The binder covers a mixed surface on its target, a polymerase beta nucleotidyltransferase domain-containing protein from the Patescibacteria group. Aspartates cluster beside exposed aromatic rings, with arginines and lysines around the edges.

Target sequence: MTDINQIVKNLKKYKPEKIILFGSHAWGKPNASSDVDILVVKKSKLSRRIRTAQAEKFLGALPYPVDVFVYTPGEIERRKELGDFFINLILKKGQVIYERR

Starting minibinder, 77 residues: MNKLERKLDRQIRKAGKKAIKYAKKGDADRTFKYLKKMIHVLDEMPELPFSAAFIRESITKVNNYSLEAMALVKDLQ

Predicted starting complex, target first:
């Protein structure tokens, strides 16, 4: 019942730079209870908490759980410089499902 | 450490230990669940009045738990 195309359709309205699918839906065997894990790259001056709330509002009510992380391009680069295991894993093994031209 | 820093540090250690527990059992789904819980704690830290040193130390701690848990799961496959 997970519909990646619907997620992209909904989130394009938020105008992100990039959306990356990770976790079991990108590199594992998802089941009906698996979260859909996504990293949204969005240029913004707002706090990460507010950005996440905005992304969740655009996602809307979906019949499956979506776990959303919203980072700016600058935050991505800083986390890479700090050696953040999680960000580096997503960038290396995640599936880019949307990228703004 | 102040009271809030001790609370967040405790949350990281609890989730990290659970990630390792389930990694030893070969439960990749629960392992990843608890890895994500640590990341959610880290995501809140820049919004709070913490020193750069505490934030950097916390990132290092999360990295160490994550590497240990992932090594246990991958080595069993």
């Amino acid at each position: 019942m997970t519909d990646i195309n619907q997620i992209v359709k909904n989130l394009k309205k938020y105008k992100p730079e990039k959306i990356i699918l990770f976790g079991s839906h990108a590199w594992g065997k998802p089941n009906a209870s698996s979260d859909v894990d996504i990293l949204v790259v969005k240029k913004s001056k707002l706090s990460r908490r507010i950005r996440t709330a905005q992304a969740e509002k655009f996602l809307g009510a979906l019949p499956y759980p979506v776990d959303v992380f919203v980072y700016t391009p600058g935050e991505i680069e800083r986390r890479k410089e700090l050696g953040d295991f999680f960000i580096n894993l997503i960038l290396k093994k995640g599936q880019v499902i949307y990228e703004r031209r | 450490m102040n009271k809030l820093e001790r609370k967040l540090d405790r949350q990281i250690r609890k989730a990290g230990k659970k990630a390792i527990k389930y990694a030893k059992k070969g439960d990749a789904d629960r392992t990843f669940k608890y890895l994500k819980k640590m990341i959610h704690v880290l995501d809140e830290m820049p919004e709070l009045p913490f020193s750069a040193a505490f934030i950097r130390e916390s990132i290092t701690k999360v990295n160490n738990y994550s590497l240990e848990a992932m090594a246990l799961v991958k080595d069993l496959q």

Every structure and binding outcome here comes from prediction, not measurement. Each mutant is built on the working design, the best so far, and compared with it. Residues belong to the binder unless marked as the target's.

## Mutant 1

What is the predicted effect on binding of Arg56 to Phe with Met70 to Arg?

Negative. In the binder's third helix, Met70 originally rests against target Phe85, while Arg56 only grazes target Leu82. The mutant cannot be placed reliably. Putting a charge against an aromatic ring may be costly, but either mutation could be responsible.

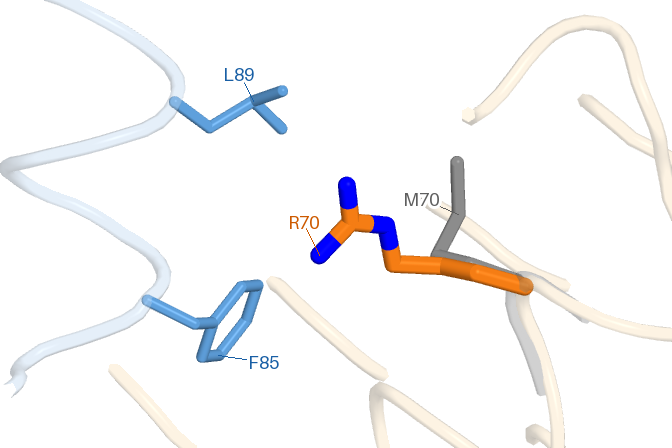
Met70 to Arg near target Phe85 and Leu89, with the old side chain gray, the new one orange and target residues blue. The close-ups each come from a single predicted structure, whose polar contacts are dashed; the discussion ignores those that don't recur across predictions.

## Mutant 2

Would you expect Glu47 to Arg to loosen the binder's hold?

Yes, it is predicted to loosen. Glu47, in a loop, touches target Ser47 and hydrogen-bonds to the backbone of target Arg48. Arginine instead brings positive charge close to target Arg49, suggesting repulsion. His40 also loses its hydrogen bond to target Asp67.

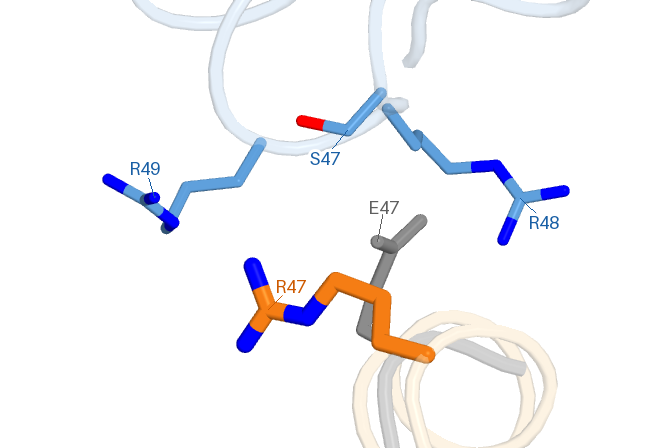
Glu47 to Arg beside target Ser47, Arg48 and Arg49.

## Mutant 3

True or false: Ile39 to Val with Phe50 to Val weakens predicted binding.

False; the mutant is predicted to bind more tightly, and both mutations are kept. In the second helix, Ile39 lies against target Phe69 and Phe86. Valine retains both and adds target Phe85, perhaps because a smaller side chain lets the helix settle better. Loop position 50 makes no lasting contact either way, though its contribution cannot be excluded.

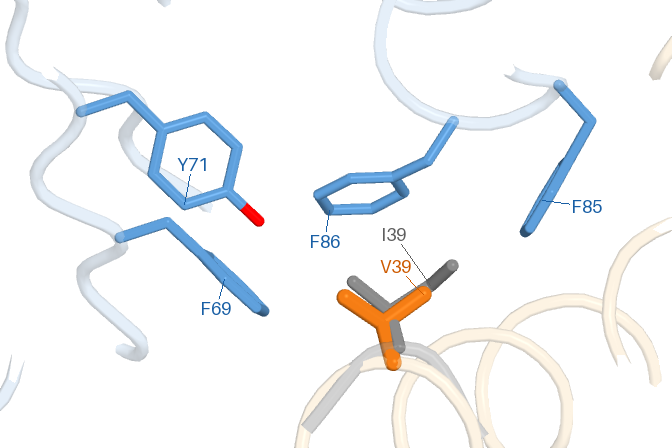
Ile39 to Val among target Phe69, Tyr71, Phe85 and Phe86.

## Mutant 4

What is the computed effect of Asn63 to Leu on binding?

Negative. From the third helix, Asn63 hydrogen-bonds to the backbone of target Phe85. Leucine's side chain cannot do this and finds no stable partner. Val39 and Asp43 also lose contacts, so the bond may help position the binder.

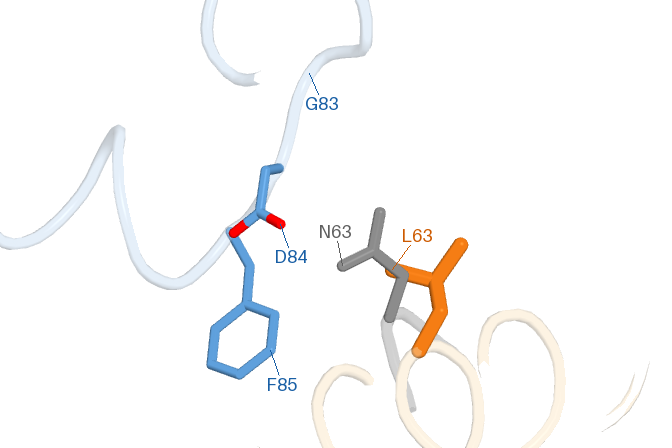
Asn63 to Leu near target Gly83, Asp84 and Phe85.

## Mutant 5

Should Leu35 to Met with Lys61 to Phe loosen the hold?

No, the modelled hold is about the same, and neither mutation is kept. Leu35, in the second helix, leans on target Phe85, which methionine only brushes. Position 61 engages the target in neither form. Small gains and losses elsewhere may cancel.

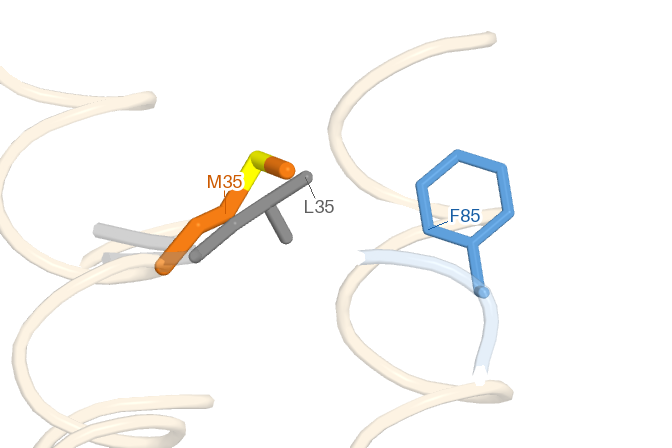
Leu35 to Met beside target Phe85.

## Mutant 6

True or false: with Lys36 to Phe and Glu47 to Ile, predicted binding is weaker.

True, and by a wide margin. Lys36, in the second helix, forms salt bridges with target Asp35, Asp37 and Asp67, while Glu47 pairs with target Arg49. No dependable complex emerges for the mutant, plausibly because hydrophobic side chains can replace neither charge pairing.

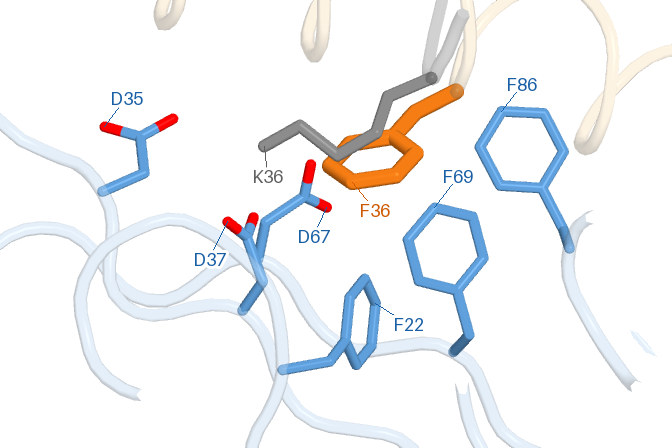
Lys36 to Phe near target Asp35, Asp37, Asp67 and Phe69.

## Mutant 7

What effect does Asn63 to Arg with Leu67 to Pro have on modelled binding?

Strongly negative. Asn63's bond to the backbone of target Phe85 may be hard for the longer arginine to reproduce. Leu67 has no consistent contact, but proline could disrupt the third helix. The mutant's placement is too uncertain to confirm either idea.

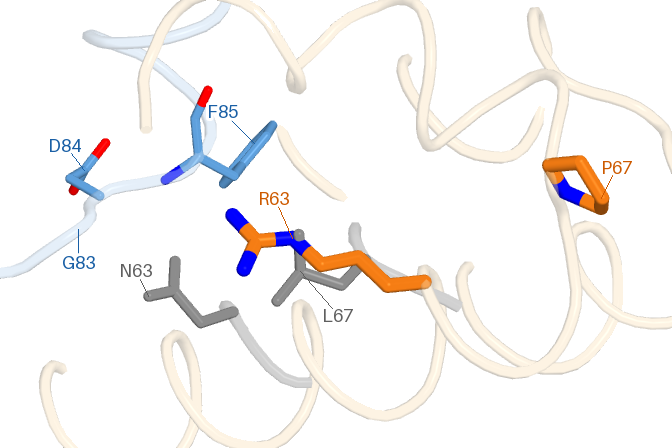
Asn63 to Arg and Leu67 to Pro, laid onto the earlier pose near target Gly83, Asp84 and Phe85.

## Mutant 8

Would you expect Asp29 to Leu with Phe32 to Leu to loosen the binder's grip?

Yes, the predicted grip loosens. Early in the second helix, Phe32 nestles against target Phe22, Gly23, Trp27 and Leu89. Leucine merely skims that glycine, suggesting that the patch suits a broad ring. Position 29 has only glancing contacts before and after.

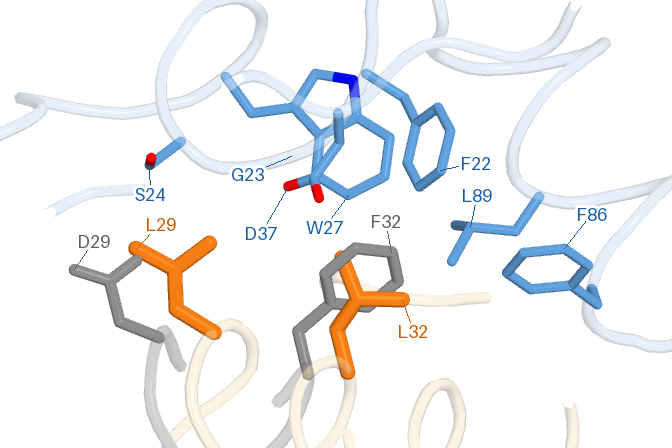
Phe32 to Leu and Asp29 to Leu near target Phe22, Gly23, Ser24 and Trp27.

## Mutant 9

True or false: Lys36 to His with Gln77 to Tyr lowers computed affinity.

True, the computed affinity falls sharply. Histidine hydrogen-bonds to target Asp37 and Asp67 but lacks lysine's salt bridges, probably because it is mostly uncharged. At the binder's end, Gln77's backbone hydrogen bond with target Lys92 gives way to a faint tyrosine contact with target Phe85. Both losses may matter.

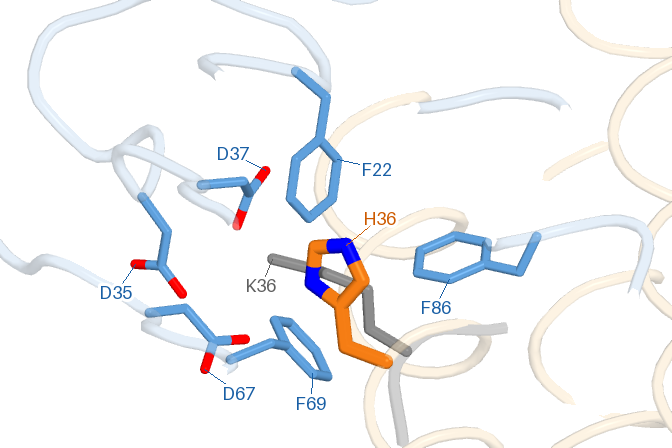
Lys36 to His near target Asp35, Asp37, Asp67 and Phe69.

## Mutant 10

What is the predicted effect of Asp43 to Leu with Asn63 to Lys?

Strongly negative. Asp43, in the second helix, forms salt bridges with target Arg48 and Arg79 and a hydrogen bond with target Tyr71. Leucine offers only nonpolar contact with target Phe69 and Tyr71. Lys63 touches target Phe85 without asparagine's hydrogen bond. Packing appears a poor substitute for these polar links.

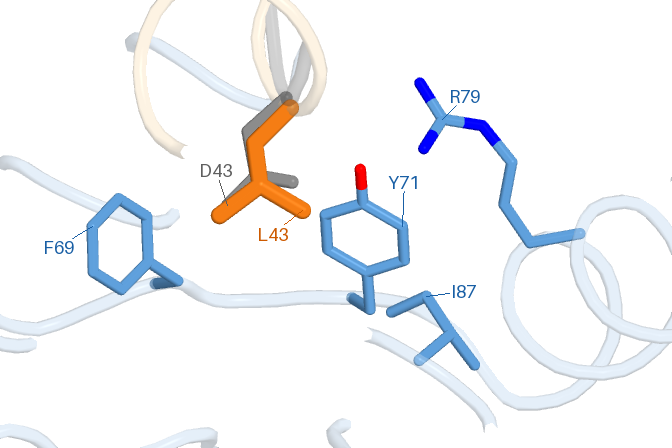
Asp43 to Leu near target Phe69, Tyr71 and Arg79, with the old binder laid onto the new pose.

## Mutant 11

Is Asp75 to Glu likely to loosen the hold?

No, it is predicted to tighten it, and Glu75 joins the working design. In the binder's tail, both residues carry the same charge and make a backbone hydrogen bond with target Lys93. The contacts do not explain the gain.

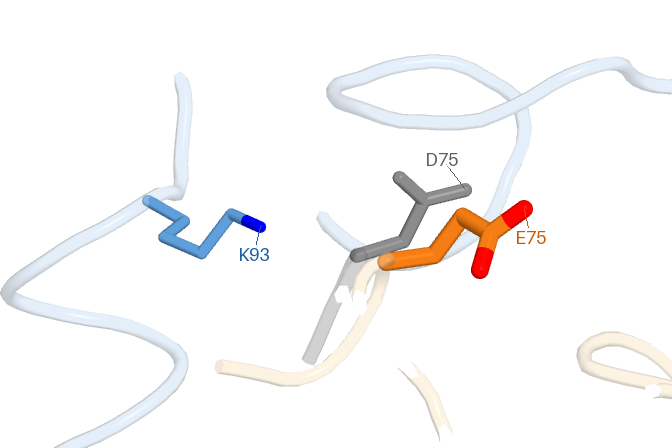
Asp75 to Glu beside target Lys93.

## Mutant 12

True or false: Phe32 to Val with Asp43 to Ile weakens modelled binding.

True; it is modelled as far weaker. Valine loses Phe32's contacts with target Phe22, Gly23 and Trp27. Isoleucine still touches target Arg48 but makes none of aspartate's salt bridges or hydrogen bonds. Two anchors seem to go at once.

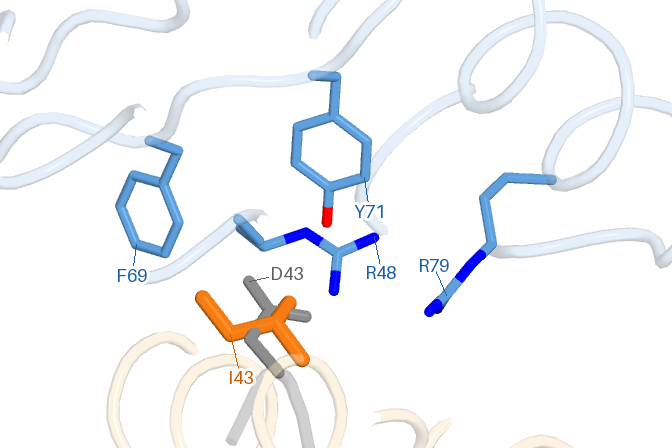
Asp43 to Ile near target Arg48, Phe69, Tyr71 and Arg79.

## Mutant 13

What is the expected effect of Asp29 to Asn with Ser66 to Ala?

Positive, and both carry forward. Where Asp29 only grazes the target, asparagine hydrogen-bonds to the backbone of target Lys29. In the third helix, alanine keeps serine's contact with target Phe85 and, being nonpolar, may suit the ring better. Their contributions cannot be separated.

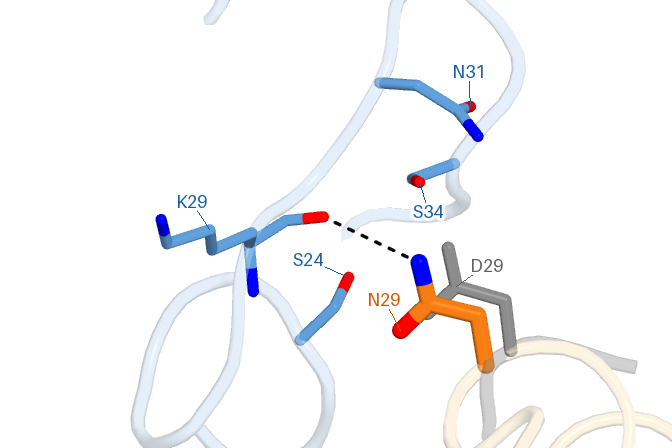
Asp29 to Asn near target Ser24, Lys29, Asn31 and Ser34.

## Mutant 14

Would you expect Val39 to Leu with Asp43 to Trp to loosen the hold?

Yes, the predicted hold loosens greatly. Leucine trades valine's contact with target Phe85 for target Phe22. Tryptophan lies against target Arg48, Phe69 and Tyr71, but loses the salt bridge to that arginine and the hydrogen bond to that tyrosine. Added bulk may also shift the helix, since Phe32 leaves target Trp27.

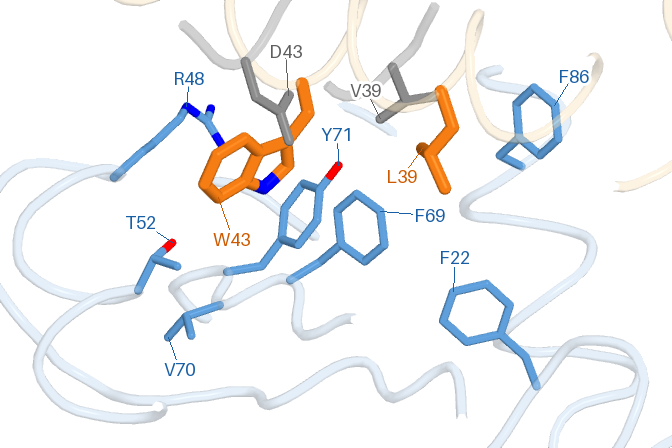
Asp43 to Trp and Val39 to Leu near target Phe22, Arg48, Phe69, Tyr71 and Phe86.

## Mutant 15

True or false: the Leu76 to Gln mutant is predicted to bind less tightly than the working design.

True, and the predicted drop is large. Leu76 rests on target Trp27, whereas polar glutamine finds no lasting contact. Gln77 loses its bond with target Lys92, and Phe32 and Met70 leave target Leu89. Leucine probably pins the tail in place.

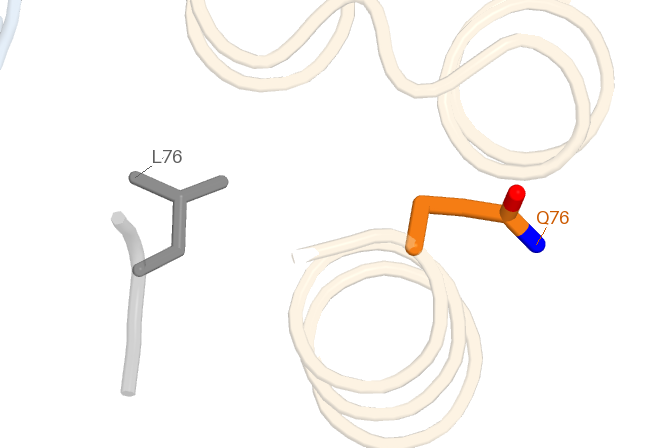
Leu76 to Gln, with the old binder laid onto the new pose.

## Mutant 16

What is the computed effect of Val39 to Trp with Leu76 to Phe?

Strongly negative. Tryptophan gains target Tyr71, Asp84, Ile87 and Ile90 as partners but loses valine's contact with target Phe85. Phe76 only brushes target Trp27, where leucine sits snugly. The larger rings may distort the fit despite the new contacts.

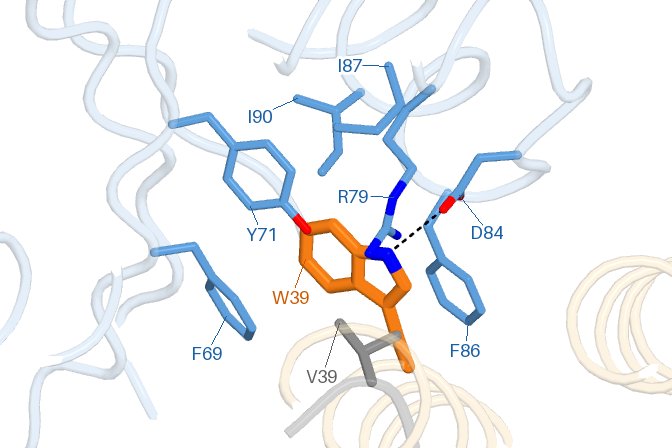
Val39 to Trp among target Phe69, Tyr71, Asp84, Phe86, Ile87 and Ile90.

## Mutant 17

Should Ala66 to Thr loosen the binder's grip?

Yes, the modelled grip is much looser. Both residues touch target Phe85, but with threonine, Leu35 and Val39 lose that ring and Phe32 loses target Leu89. The branched side chain probably crowds a close-fitting spot.

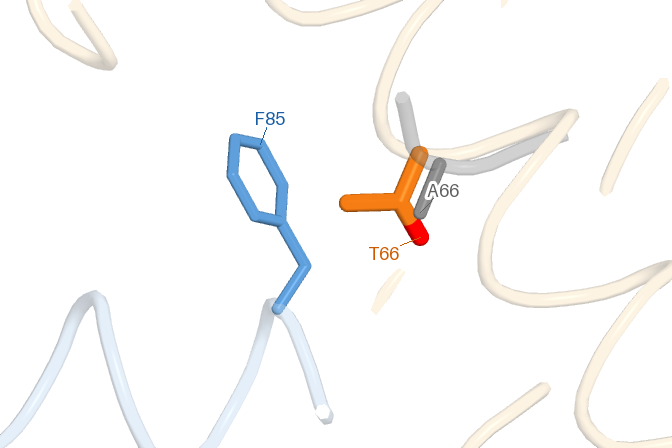
Ala66 to Thr beside target Phe85.

## Mutant 18

True or false: Ile59 to Ala with Lys74 to Pro weakens predicted binding.

False; predicted binding is tighter, and both are kept. Position 59, in the third helix, has no stable contact either way. Nor does Lys74, and proline only grazes target Lys93. Glu75 gains a backbone hydrogen bond with that lysine and Glu47 bonds to the backbone of target Arg49, while Asp43 loses its salt bridge with target Arg48. Proline may steady the tail, but the cause is unclear.

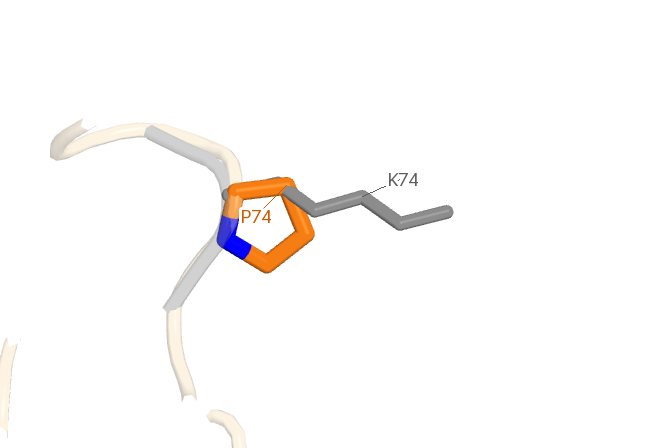
Lys74 to Pro in close-up.

## Mutant 19

What is the predicted effect of Asp43 to Asn with Ala66 to Gly?

Strongly negative. Asparagine removes the charge that pairs with target Arg79. Glycine removes the methyl group touching target Phe85 and tends to destabilize helices. The mutant has no trustworthy bound arrangement, and either mutation could explain that.

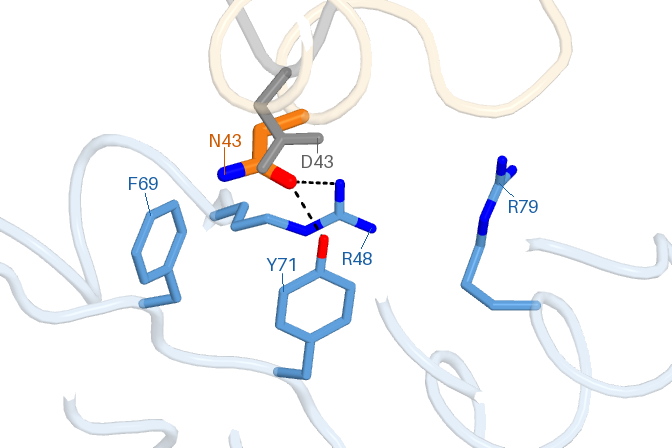
Asp43 to Asn near target Arg48, Phe69, Tyr71 and Arg79.

## What the target favors

Mutant 18 is the best overall, with far better predicted binding than the start. It carries Asp29 to Asn, Ile39 to Val, Phe50 to Val, Ile59 to Ala, Ser66 to Ala, Lys74 to Pro and Asp75 to Glu.

Final sequence: MNKLERKLDRQIRKAGKKAIKYAKKGDANRTFKYLKKMVHVLDEMPELPVSAAFIRESATKVNNYALEAMALVPELQ

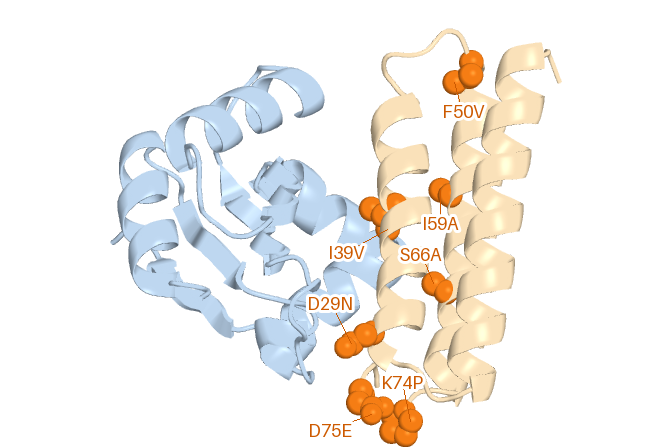
The final complex, with the target pale blue, the binder pale orange and side chains that differ from the start as orange spheres.

The predictions favor complementary charges: Lys36 against the target's aspartate cluster, and Asp43 and Glu47 against its arginines. They also favor asparagines at 29 and 63 that hydrogen-bond to the target's backbone.

On the aromatic patches, they favor nonpolar side chains of fitting size: Phe32 and Leu76 against target Trp27, compact Val39 among target Phe69, Phe85 and Phe86, and small Ala66 alongside Met70 on target Phe85.

They disfavor positive charge at 47, leucine at 63, branching at 66 and polar glutamine at 76, each tested alone. Paired mutations also argue, less directly, against removing the charge at 36 or 43, shrinking 32, enlarging 39, or putting proline or glycine into the third helix.